The target is an IS66 family transposase from Cyanophyceae.

Target sequence: MTQKIIESDKLISNLLQTIEPKGIADESMRHTVEILLNLIEQLQSEVKELRAENQRLRDHSSILR

Starting minibinder: DDLRFFRLYLLLFRVDILIDALEYIKDIAKARAARHPDPDTLRAYAIISIIYDIVIRIRDRIYDLLPEAAGDGDDDDDDERRRRRRRRRRRRLR

Modelled complex:
């Protein structure tokens, strides 16, 4: 992983750690925040997989050339 | 190769929809905090704002994976969006 990618992932993880949905008393808003956090986790996972796939494909293309 | 770009564009489309929804949710949380400025409404608005910023950063990571974003003169376009926000804050001189 490049330095830029590591720093970006770490920043996002740090921001996510600052979020405490249990601190929201309104049930509807708390539930919304919990759904959004779950969606963010899914998005991060998919981006990470696509990033790794792109890097693997570049490495194989370079070798075959 | 084309399949991975299709997956990236599909992911970007899903993220843009989420951003639109977050802007709406953020406006609601802001309005609630403005009408009833108590710790609960202020915390909810702050949390929604952080989530919005996170999703914007995720979109930037997706842009980094696209070959067209690399050739698009990236910093200038981002500076234009920042300049529009700065113009709102500085428009007292215009």
């Amino acid at each position: 992983m490049t330095q830029k990618i590591i720093e970006s992932d770490k920043l996002i993880s740090n921001l996510l750690q600052t979020i405490e949905p249990k601190g929201i008393a309104d049930e509807s808003m708390r539930h919304t925040v919990e759904i959004l956090l779950n969606l963010i986790e899914q998005l991060q996972s998919e981006v990470k997989e696509l990033r790794a796939e792109n890097q693997r494909l570049r490495d194989h293309s370079s070798i075959l050339r | 190769d084309d399949l991975r770009f299709f997956r990236l564009y599909l992911l970007l489309f899903r993220v843009d929809i989420l951003i639109d929804a977050l802007e709406y949710i953020k406006d609601i949380a802001k309005a609630r905090a403005a009408r009833h400025p108590d710790p609960d409404t202020l915390r909810a608005y702050a949390i929604i704002s952080i989530i919005y910023d996170i999703v914007i950063r995720i979109r930037d990571r997706i842009y980094d994976l696209l070959p067209e974003a690399a050739g698009d003169g990236d910093d200038d376009d981002d500076d234009e969006r920042r300049r529009r926000r700065r113009r709102r804050r500085r428009r007292r001189l215009r």

Every structure and effect on binding here is a computed estimate, not a measurement.

The first variant changes the binder from R to W at position 32, I to H at 50 and I to W at 62. The way I see it, this is a large predicted loss for binding. R32 had a salt bridge with target D26, I50 lay against target L15 and I19, and I62 against target V47. Losing a charge pair, a nonpolar contact and a compact side chain could each matter, but the variant has no reliable placement to inspect.

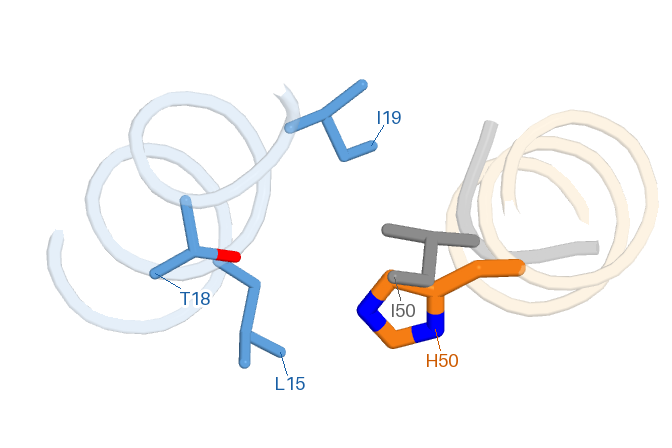
I to H at position 50 near target L15, T18 and I19, with the old side chain gray, the new one orange and target residues blue. These views use one predicted model apiece and draw its polar contacts as dashes; the text goes by what most predictions agree on, which may be fewer bonds.

Next is L to I at position 65. Its predicted effect on binding to the target: essentially none. Both isomers rest against target L50 and R51 from the binder's second helix, so branching seems to matter little here. The parent sequence stays.

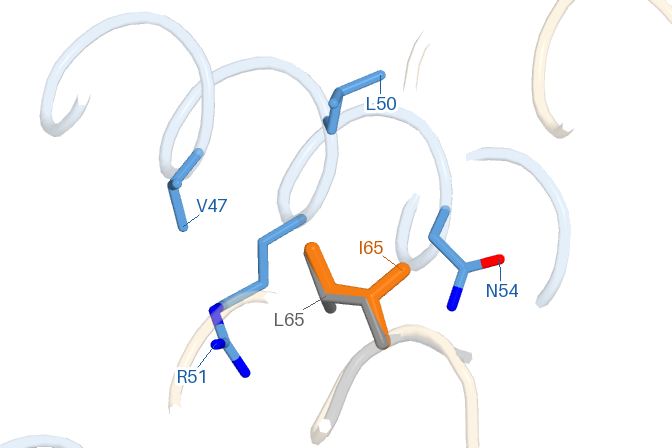
L to I at position 65, with target V47, L50, R51 and N54.

It seems from the prediction that the variant with L to E at position 22 binds less strongly than the parent sequence. This first-helix residue still meets target L36, but now offers a carboxylate to a hydrocarbon side chain, which probably costs hydration with little in return. The edit is dropped.

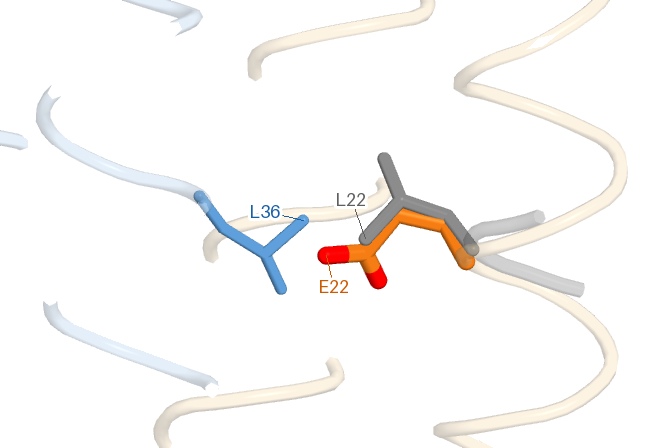
L to E at position 22 beside target L36.

Binding is modelled for R to K at position 7, R to V at 57 and D to R at 64, which together hurt it. K7 keeps the contact with target L50, and neither residue at 64 steadily touches the target. R57 spanned target L11 and I12, whereas valine reaches only I12. That shorter reach is a plausible cause, though it is not isolated, and the set is discarded.

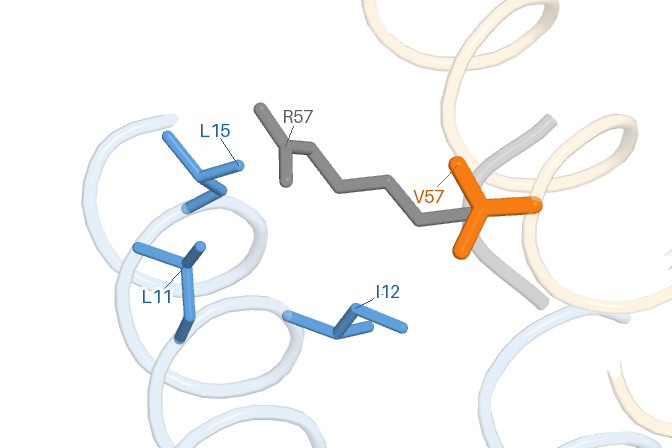
R to V at position 57, with target L11, I12 and L15.

In terms of predicted binding, D to V at position 40 is a step backward from the parent sequence. The aspartate sits against A25 in a target loop, which valine only grazes. I suspect a small polar group suits this spot beside exposed backbone, and D40 stays.

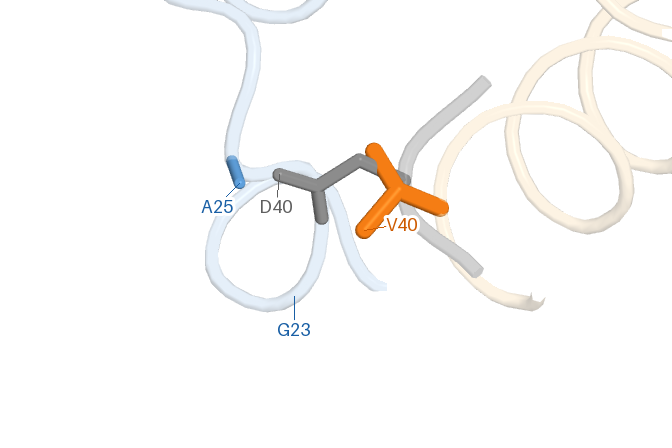
D to V at position 40 near target G23 and A25.

The variant with D to E at position 40, I to V at 51 and R to F at 61 is expected to leave the binder far less able to bind. No dependable complex emerges. In the parent sequence, I51 nestles among target I19, V33, L36 and I40, so shrinking it might leave a cavity. The edits beside target A25 and R51 could equally contribute, and none is kept.

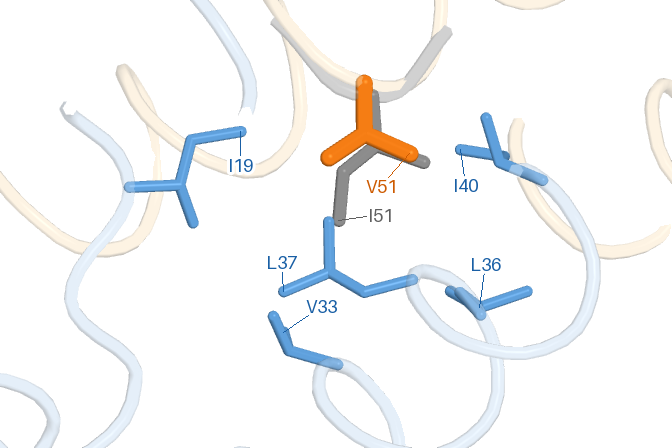
I to V at position 51 among target I19, V33, L36, L37 and I40.

As I read the prediction, R to A at position 61 with D to M at 64 is a non-event for binding. Alanine removes a positive charge from beside target R51, but hardly reaches that residue or V47. Methionine adds a contact with target I5 where aspartate had none. Both look reasonable, yet the pair gains nothing and is not adopted.

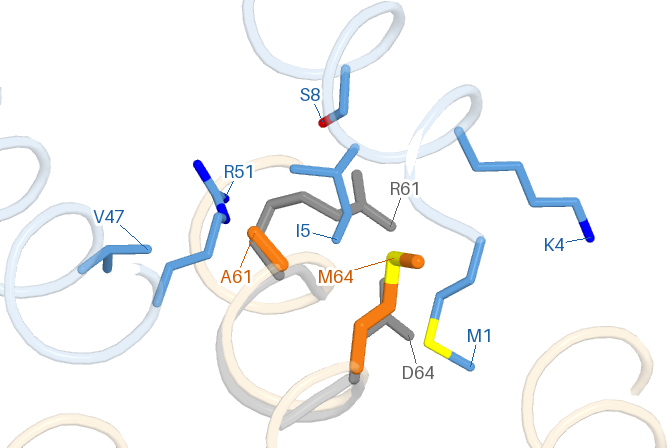
R to A at position 61 and D to M at 64, with target M1, K4, I5, S8, V47 and R51.

Now take L to V at position 11, I to W at 48 and D to W at 64. The computed effect on binding: about nil. W48 extends from target M29 to T32, V33 and L36, and W64 finds target K4, I5 and S8. However, V11 loses target V47, and binder L22, R32 and D40 lose their partners, including the salt bridge. Gains and losses may cancel, and the parent sequence stands.

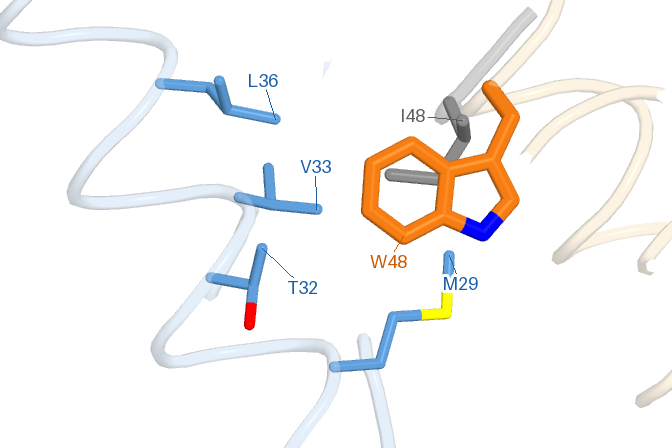
I to W at position 48, with target M29, T32, V33 and L36.

The variant with R to Q at position 61 appears, in the model, to bind more strongly than the parent sequence. Arginine sat close to the like charge of target R51, whereas neutral glutamine hydrogen-bonds to target S8 and D9. The backbone of binder L65 also gains a hydrogen bond to target N54. Since alanine removed the charge without a gain, albeit alongside another edit, I infer that the new bonds matter. Q61 is carried forward.

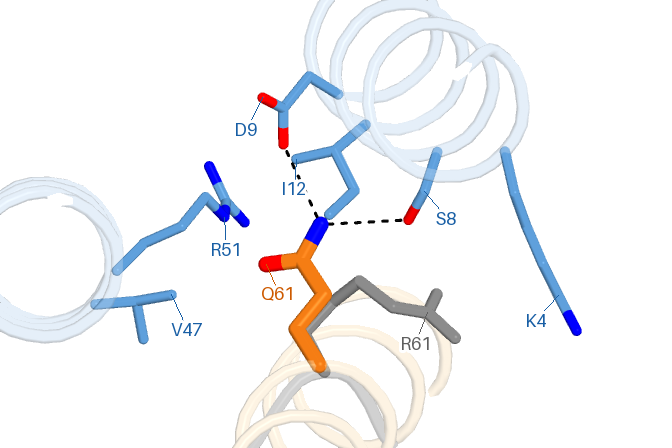
R to Q at position 61, with target K4, S8, D9, I12, V47 and R51.

Binding is next computed for I to M at position 51 with I to L at 58, which help it. Methionine keeps target V33, L36 and I40 and trades I19 for L37. Position 58, which touched only target L43 in the parent sequence, now also reaches I12 and Q44. Side chains without a branch beside the backbone may settle better into this nonpolar surface. The credit cannot be divided, and both edits are kept.

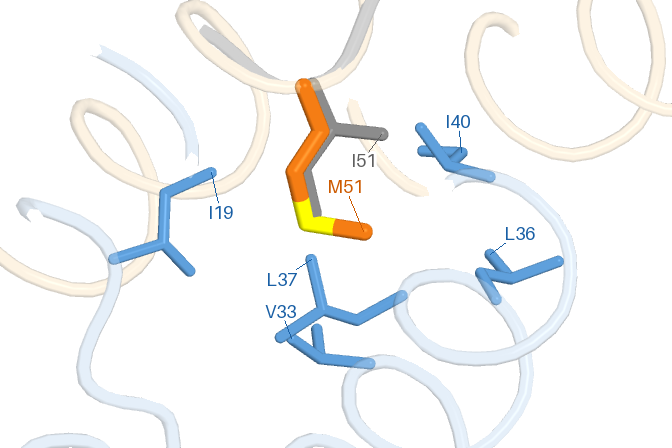
I to M at position 51 among target I19, V33, L36, L37 and I40.

For predicted binding, D to M at position 40, I to E at 47 and M to W at 51 are a long step backward. The model cannot place this variant with confidence. Judging from the parent sequence, glutamate would bring charge against target I24, tryptophan might overfill the space methionine occupies, and the aspartate by target A25 is gone. All three are dropped.

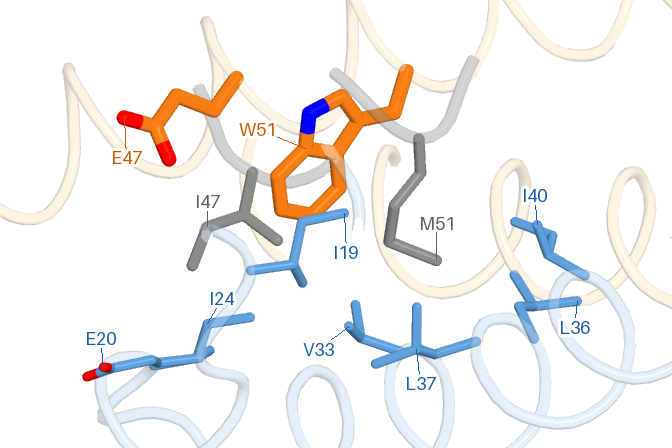
M to W at position 51 and I to E at 47, laid onto the parent sequence's pose, with target I19, E20, I24, V33, L36, L37 and I40.

The variant with R to L at position 4, V to A at 15 and E to Q at 68 is predicted to leave the binder better able to bind. L4 lies against target N54 instead of hydrogen-bonding to it, A15 nearly lets go of target L43, and position 68 makes no lasting contact either way. Meanwhile binder L11 gains target V47 and binder L18 gains target I40, so perhaps the first helix seats more closely. This becomes the parent sequence.

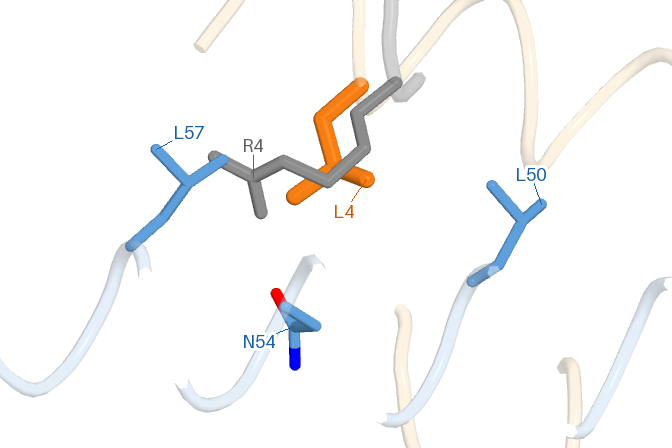
R to L at position 4, with target L50, N54 and L57.

To my eye, A to V at position 15, I to L at 50 and V to N at 55 amount to a predicted loss for binding. Valine regains target L43, but binder L58 loses it. L50 on the binder keeps target L15 and I19, while N55 sets a polar amide against target I40. That mismatch is a likely contributor, though reversing the edit at 15 may also count. None is retained.

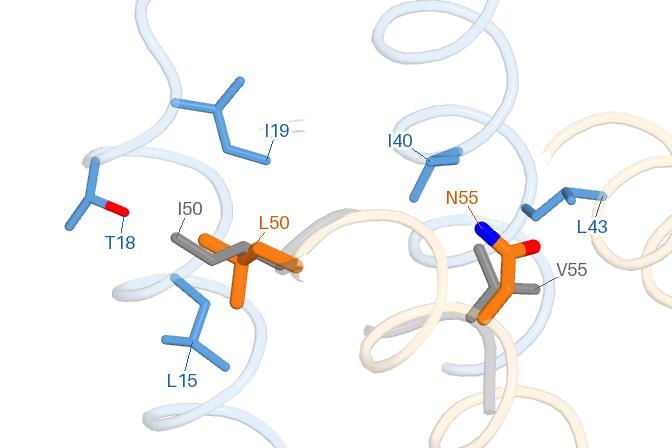
I to L at position 50 and V to N at 55, with target L15, T18, I19, I40 and L43.

Then come L to Y at position 11, D to F at 40 and V to Y at 55. The predicted effect on binding: strongly unfavorable. Y11 keeps target E46 and L50 but loses L43 and V47, and Y55 shifts from target I40 to L43. F40 still meets target A25, but binder R43 loses its hydrogen bond to the backbone of target G23. The rings are probably too bulky as a set, and are discarded.

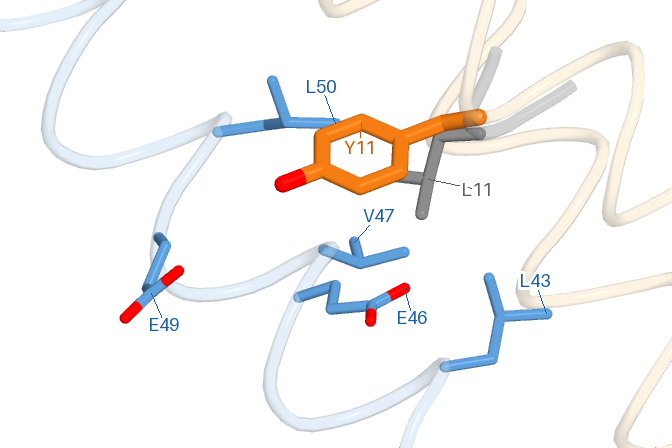
L to Y at position 11, with target L43, E46, V47, E49 and L50.

It seems that the variant with D to N at position 1, I to T at 47 and L to I at 65 binds more strongly than the parent sequence, as modelled. N1 picks up target L57, T47 keeps target I24, and I65 adds target N54 to R51. Elsewhere, binder R7 forms a salt bridge with target E46, M51 reaches target I19 and Q68 hydrogen-bonds to target N54. The edit at 65 was neutral alone earlier, so its companions or the changed background probably matter. All three are kept.

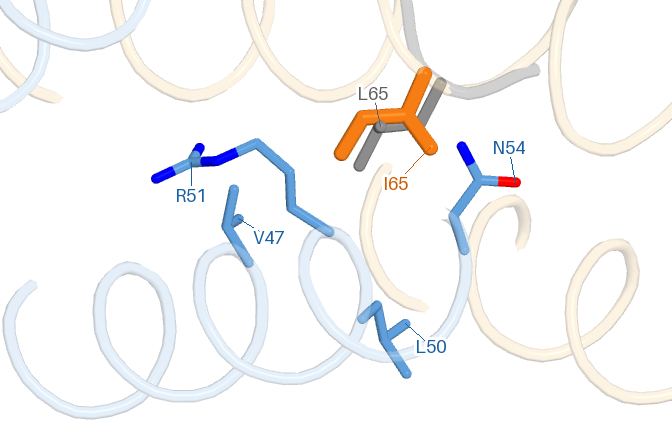
L to I at position 65, with target V47, L50, R51 and N54.

Binding is modelled for Y to E at position 9, I to L at 25 and R to Y at 92, which neither help nor hurt it. Positions 9 and 92 have no steady hold on the target, and L25 meets target M29 and T32 just as isoleucine did. Binder A29 and R32 gain target M29, while N1 loses its contact and R7 its salt bridge to target E46, perhaps an even trade. The parent sequence stays.

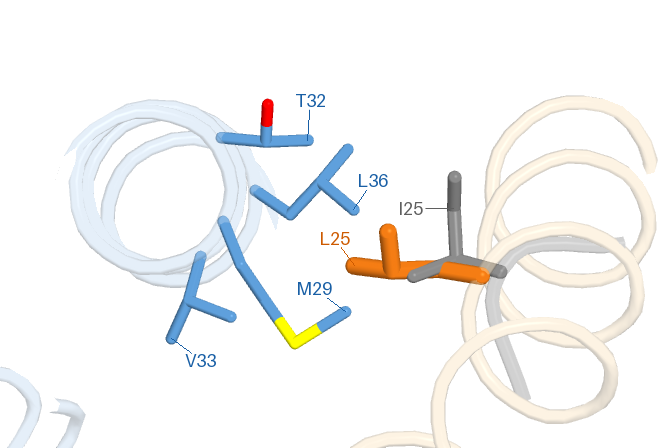
I to L at position 25, with target M29, T32, V33 and L36.

The best design therefore carries N1, L4, A15, T47, M51, L58, Q61, I65 and Q68, and is predicted to bind far better than the start, with a confidently modelled interface.

Final sequence: NDLLFFRLYLLLFRADILIDALEYIKDIAKARAARHPDPDTLRAYATISIMYDIVIRLRDQIYDILPQAAGDGDDDDDDERRRRRRRRRRRRLR

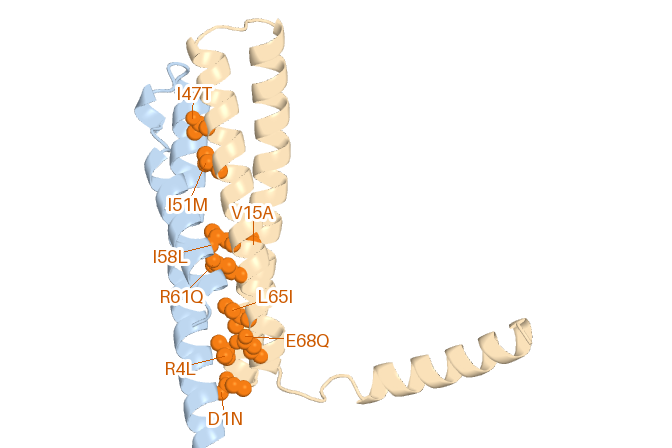
The whole final complex, target pale blue and binder pale orange, with side chains that differ from the start as orange spheres.

The predictions favor two binder helices covering the target's nonpolar helical faces with aliphatic side chains. M51 sits centrally among target I19, V33, L36, L37 and I40, supported by I50 and I54 on target L15, V55 on target I40, and L58 on target I12 and L43. From the first helix, L11 covers target L43, V47 and L50, L18 meets target L39 and I40, and L22 meets target L36.

Around this core, the models favor well-placed polar groups. The clearest is neutral Q61, bonding to target S8, D9 and R51. The best design also pairs R7 with target E46 and E49, R32 with target D26, R43 with the target's G23 backbone and Q68 with target N54. D40 is best left alone, since every variant replacing it fares worse. The predictions argue against glutamate at 22 and arginine at 61 and, less certainly because those edits came in groups, against aromatic bulk at 11, 51 or 55, charge at 47 and a short side chain at 57.